Student: The target is plasmid stabilization system protein from Hyphomicrobiales.

Target sequence: MPYRVLFAEDAERDIEDLYRFIAGRDGTETAERILKEIETACADLEEFPARGNIPKELESIGLAEYRELHHKPWRMIYRIMGTDVVVYCVVDGRRDMQTFLERRLIR

Starting minibinder: RSNVIAKYLGEEQVGGHNIEVISEDELLEIMIERARRMIADGRVSDRERRMYRRELAALLALRAEVRRAA

Modelled complex:
Amino acid sequence: MPYRVLFAEDAERDIEDLYRFIAGRDGTETAERILKEIETACADLEEFPARGNIPKELESIGLAEYRELHHKPWRMIYRIMGTDVVVYCVVDGRRDMQTFLERRLIR
Amino acid sequence: RSNVIAKYLGEEQVGGHNIEVISEDELLEIMIERARRMIADGRVSDRERRMYRRELAALLALRAEVRRAA
Repeated sequence: MPYRVLFAEDAERDIEDLYRFIAGRDGTETAERILKEIETACADLEEFPARGNIPKELESIGLAEYRELHHKPWRMIYRIMGTDVVVYCVVDGRRDMQTFLERRLIR
Repeated sequence: RSNVIAKYLGEEQVGGHNIEVISEDELLEIMIERARRMIADGRVSDRERRMYRRELAALLALRAEVRRAA
């Protein structure tokens, strides 16, 4: 039974921000290609939900349930929730990930 | 809600693997249900169970806030 892959609303906003950033820098054709590549990587989680690694920034504070995929420099942070795979963030991995992830994922 | 990536990729991408956006309300319910399940799971340690109880309390408080804003 395949998993259902979902974006959280915050991840949707990340995708919108990523699109605008890339389109402004490199043009809309490049932005569309990168978004398609990210979508393809996330969709693969339907069959292989556990393929992503545990981010060391989250493992260090006990949040070992989260996993990530990479599309340099972007990191896609997700968690397996029963038969759903929820992508919580799509973020530029060059930023201060520890602080960012604590603010986004810890409520 | 609609596939956010389809918004920017055009009509052809809408028919393939569409990753749906889950609303904050639906995600909150999924997280609450999972936390309840983990609390009831006899295989989790007492330390893990306390962690999930704290998570559940925070999620329920957030749900109450979201309901008031609606």

Tutor: All structures and binding effects here are computed predictions, not measurements.

Student: Do the binder substitutions I19→N and L62→F strengthen or weaken the complex?

Tutor: They weaken it in the prediction, so the start remains the current lead. Binder loop residue I19 nestles against target V5, L6, F7, E39, C42 and A43, while L62 in helix 2 only grazes target R107. Polar asparagine probably suits that largely greasy patch poorly, but the variant has no reliable structure, and neither change is isolated.

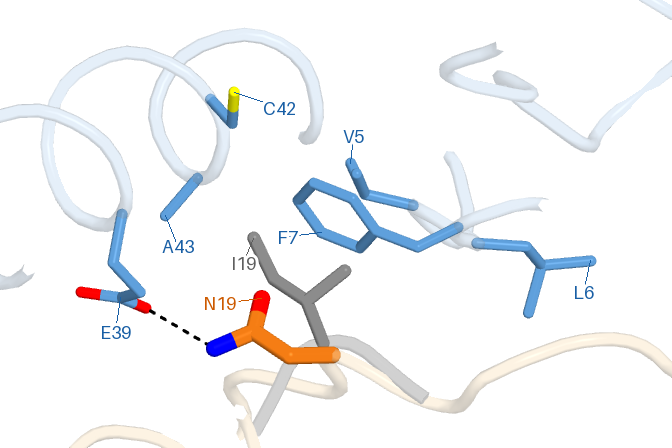
I19→N near target V5, F7, C42 and A43, with the old side chain gray, the new orange and target residues blue. Throughout, dashed lines are the polar contacts of just the one model drawn; the text goes by what most predictions agree on, which may be fewer bonds.

Student: Is V4→H with V21→L an upgrade or a downgrade?

Tutor: A predicted downgrade. Both loop valines rest against target F7 and E12, and V21 also meets target E9. Larger side chains may fit badly, though the variant's placement is too uncertain to tell.

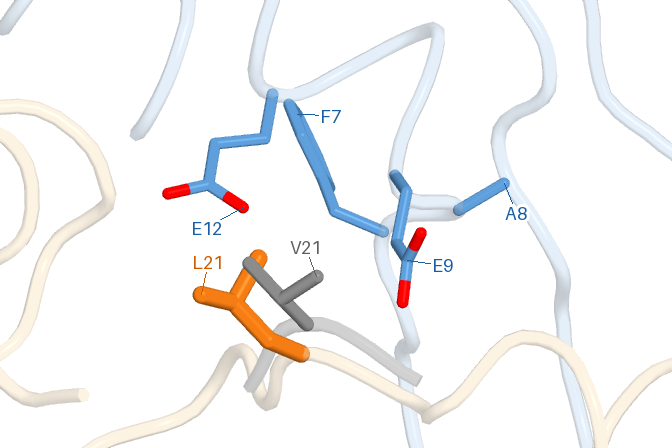
V21→L beside target F7, A8, E9 and E12.

Student: Is binding gained or reduced with V4→K and I19→L?

Tutor: Reduced, as modelled. Both positions touch target F7 in the lead. Lysine brings charge toward that ring and leucine changes the branching, but no dependable geometry shows which matters.

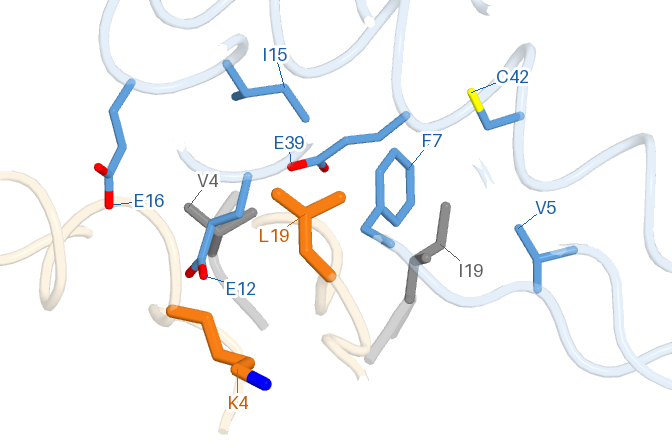
I19→L and V4→K among target V5, F7, E12, I15 and C42.

Student: If E24→D and R34→H were made, would binding suffer?

Tutor: No, predicted binding improves greatly, and this becomes the current lead. Both sit in helix 1. The shorter D24 keeps the backbone hydrogen bond to target E9 and now packs against it, despite their like charges. H34 keeps contact with target M81. Salt bridges to target R107 and E65 disappear, so the contacts don't readily explain so large a gain.

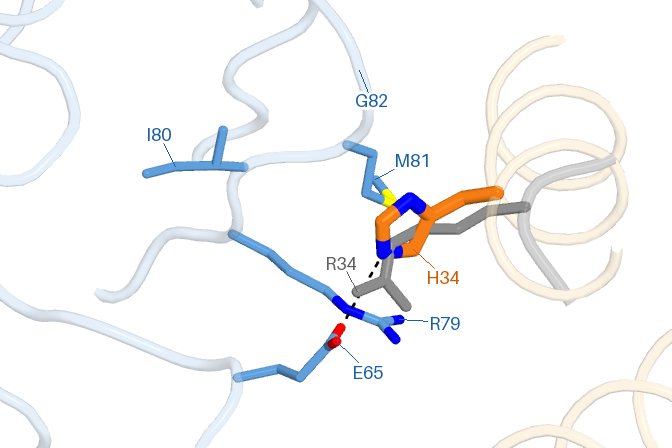
R34→H near target E65, R79 and M81.

Student: Is N18→R with D24→N likely to gain or lose affinity?

Tutor: Likely neither; predicted affinity holds, and the lead stays. N24 replaces the like-charge pairing with target E9 with another hydrogen bond, without evident benefit. Loop position 18 loses a faint contact with target E39.

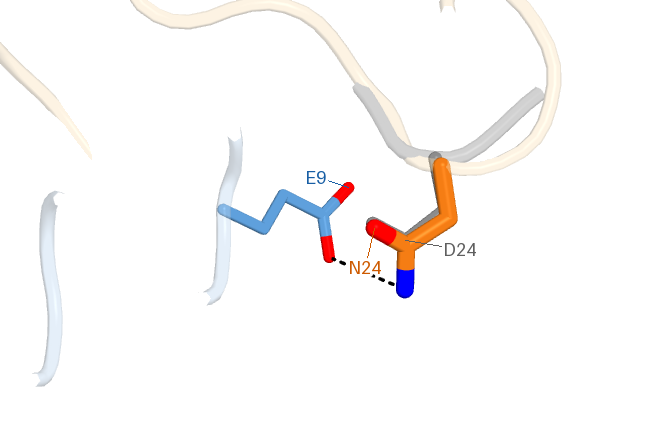
D24→N beside target E9.

Student: Do E20→D and E55→Q strengthen or weaken the complex?

Tutor: Neither, by prediction. Loop position 20 bonds to target F7 backbone to backbone, which either side chain allows. In helix 2, Q55 gives up the salt bridge to target R79, suggesting that bridge is dispensable.

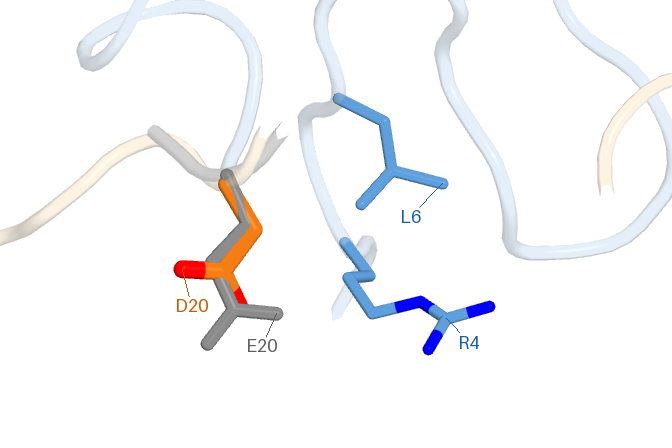
E20→D near target R4 and L6.

Student: Is Q13→G with R37→E an upgrade or a downgrade?

Tutor: Neither; a predicted sideways move. Loop residue Q13 merely brushes target K36 and E39, as R37 in helix 1 brushes target M81 and G82. Neither replacement holds a contact, but there is little to lose.

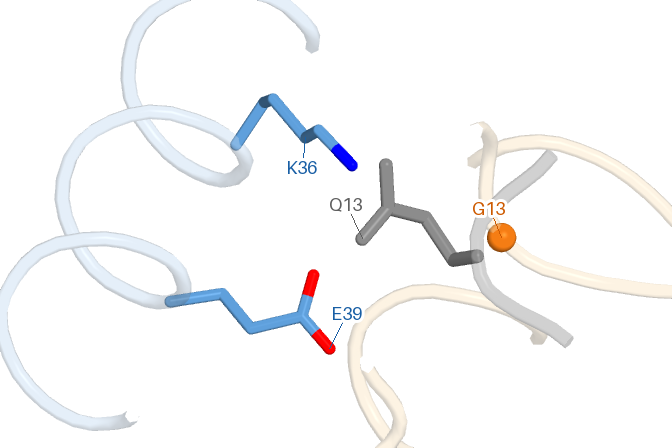
Q13→G near target K36 and E39.

Student: Is binding gained or reduced with I5→F and S23→T?

Tutor: Gained, in the model, and both loop substitutions join the current lead. I5 touches target F7, I15 and E39; F5 keeps those and reaches target L35 and I38. The larger ring plausibly fills this hydrophobic patch better. Binder Q13 also gains a backbone hydrogen bond to target K36. Position 23 only skims target E9 either way, so F5 is the likelier cause, though it isn't tested alone.

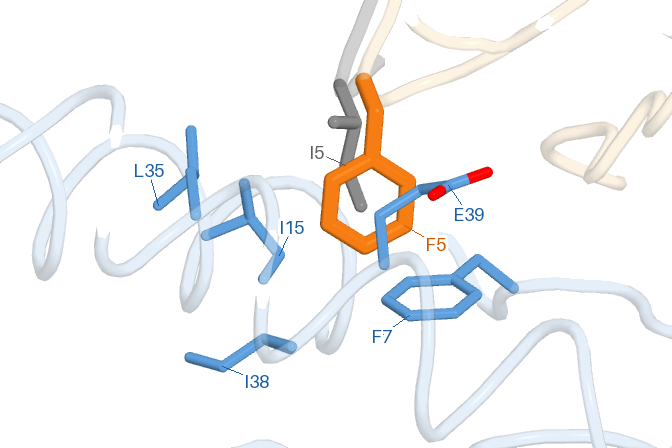
I5→F among target F7, I15, L35, I38 and E39.

Student: Would binding suffer with K7→Y and I19→L?

Tutor: No, it is expected to hold steady. In the loop, Y7 loses lysine's salt bridge to target E16. L19 still covers target V5, F7 and A43, trading C42 for E39. That tolerance casts suspicion on V4→K in the earlier round, although the lead has changed since.

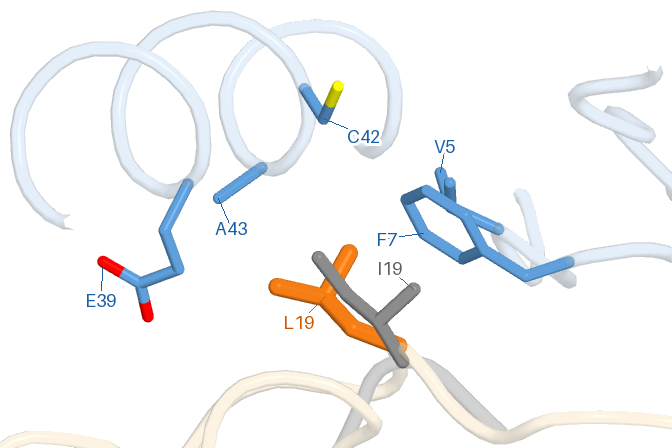
I19→L against target V5, F7, E39, C42 and A43.

Student: Is V14→H with R37→Q likely to gain or lose affinity?

Tutor: Likely neither, as computed. Both positions are peripheral: H14 in the loop still grazes target K36 but not E39, and Q37 loses marginal contact with target M81 and G82.

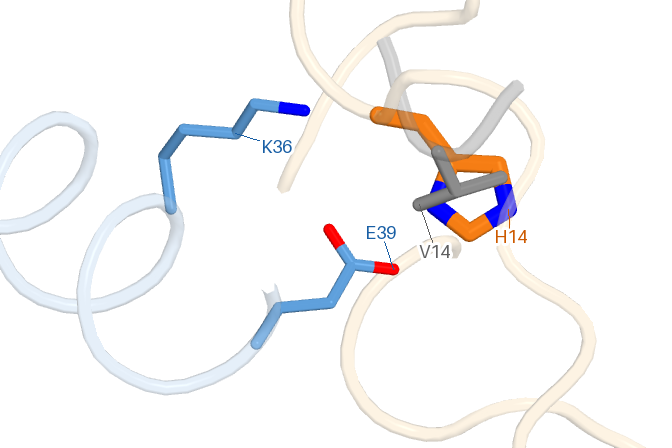
V14→H near target K36 and E39.

Student: Do V21→R and V66→L strengthen or weaken the complex?

Tutor: They do neither in the prediction. R21 keeps valine's contacts with target E9 and E12 and adds salt bridges to both. The cost of desolvating and ordering arginine may offset these. Elsewhere, binder H17 gains packing with target E46, while binder V4 loses target I15. Position 66 in helix 2 has no lasting contact either way.

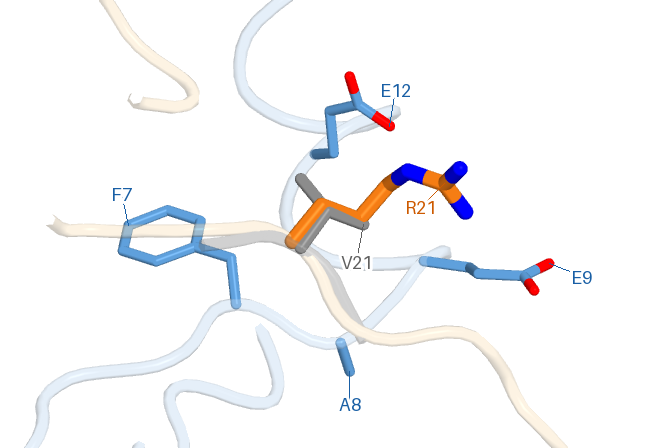
V21→R beside target F7, A8, E9 and E12.

Student: Is Y8→V with M31→Y an upgrade or a downgrade?

Tutor: A computed downgrade. Loop residue Y8 lies against target E16, Y19 and L35; valine keeps these and adds I15, but offers less surface. In helix 1, Y31 stays on target M81 and swaps packing against target Y88 for a hydrogen bond. Among other shifts, binder Q13 and D24 lose their backbone hydrogen bonds, while binder E11 gains a salt bridge to target K36 but nears the like-charged E32. Either size change might unsettle the fit.

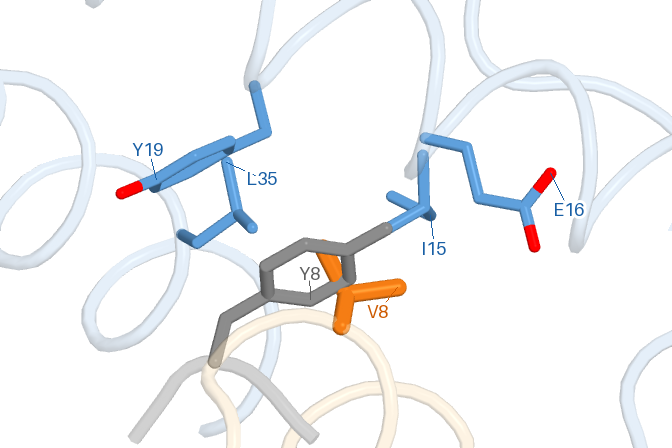
Y8→V among target I15, E16, Y19 and L35.

Student: Is binding gained or reduced with Q13→E and Y52→D?

Tutor: Predicted binding is reduced. E13 retains the backbone bond to target K36. In helix 2, Y52 lightly touches target E65 and R79, whereas D52 puts negative charge near that glutamate. Repulsion is a reasonable inference, though E13 may contribute.

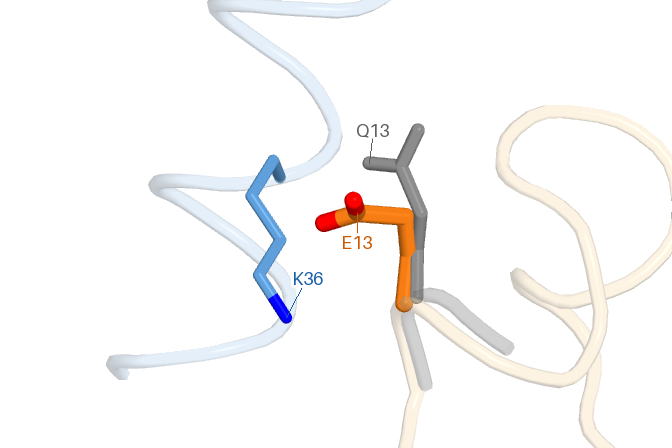
Q13→E beside target K36.

Student: Would binding suffer with V14→A and H34→Y?

Tutor: No, modelled binding holds. A14 skims target K36 and E39 as valine does. Y34 keeps target M81 and extends to G82, with no apparent reward.

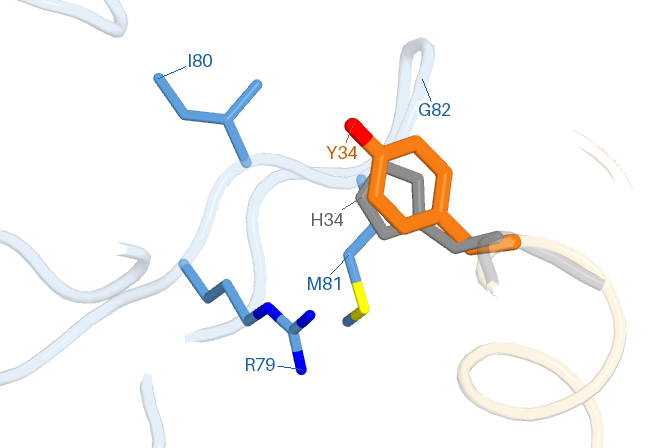
H34→Y near target R79, I80, M81 and G82.

Student: Is H34→Y paired with Q13→G likely to gain or lose affinity?

Tutor: Likely neither; computed affinity is about the same. Y34 again reaches target M81 and G82. G13 preserves the backbone bond to target K36, which evidently needs no glutamine side chain.

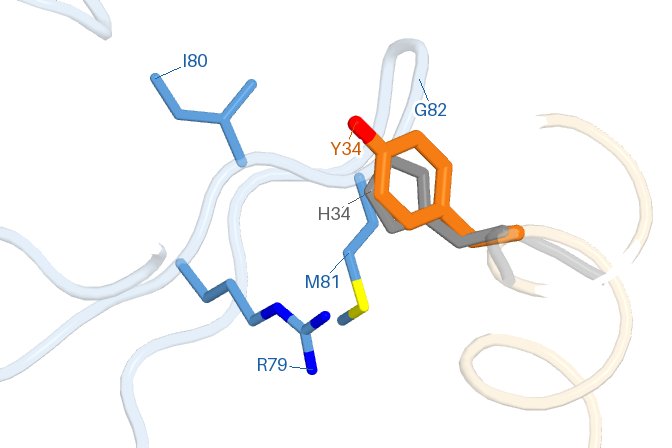
H34→Y alongside target M81 and G82.

Student: Do V21→A and M31→E strengthen or weaken the complex?

Tutor: They strengthen it in the prediction, giving a new lead. E31 stays against target M81, hydrogen-bonds to Y88 instead of packing there, and forms a salt bridge with R107. A21 keeps target E12 but releases E9, and neighboring binder I22 gains a backbone bond to that E9, perhaps because alanine lets the chains approach. Binder H17 also packs against target E46, and binder Y52 hydrogen-bonds to target E65. The credit can't be divided between the substitutions.

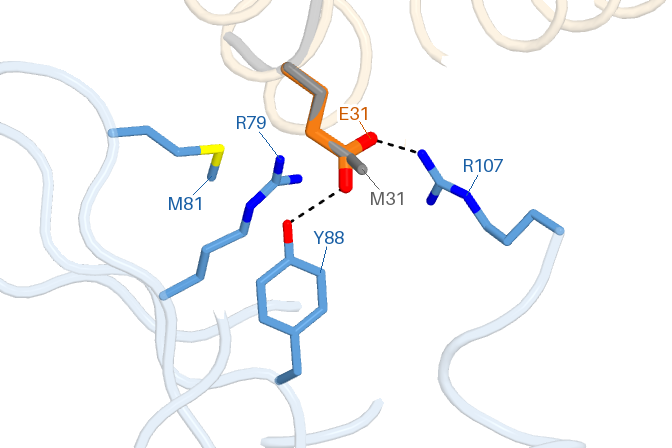
M31→E among target R79, M81, Y88 and R107.

Student: Which design is best overall?

Tutor: This one, carrying I5→F, V21→A, S23→T, E24→D, M31→E and R34→H. Its predicted binding is far better than the start's, and its interface is modelled with confidence.

Final sequence: RSNVFAKYLGEEQVGGHNIEAITDDELLEIEIEHARRMIADGRVSDRERRMYRRELAALLALRAEVRRAA

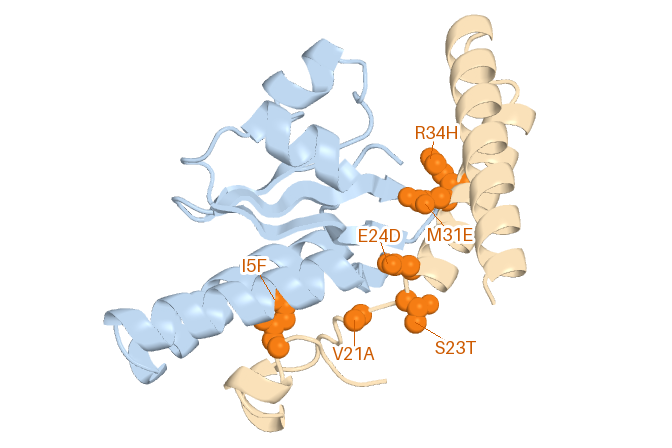
The whole final complex, with the target pale blue, the binder pale orange and side chains that differ from the start as orange spheres.

Student: What does this target want from a binder?

Tutor: The predictions favor a hydrophobic loop over the target surface around F7, I15 and L35: binder V4, aromatic F5 and Y8, L9, and isoleucine or leucine at 19. Binder positions 20 and 22 pair with the target backbone at F7 and E9, with a small alanine between them, and binder H17 hydrogen-bonds to target E46.

From the helices, they favor D24 against target E9, L27 on target V86 and Y88, I30 and a ring at 34 on target M81, E31 facing target Y88 and R107, and Y52 beside target E65.

They argue against polar residues at binder 4 and 19, aspartate at 52, and V8 combined with Y31, though each warning comes from paired substitutions. Extra salt bridges don't reliably help, and changes at binder 14, 18 and 37 appear to offer little.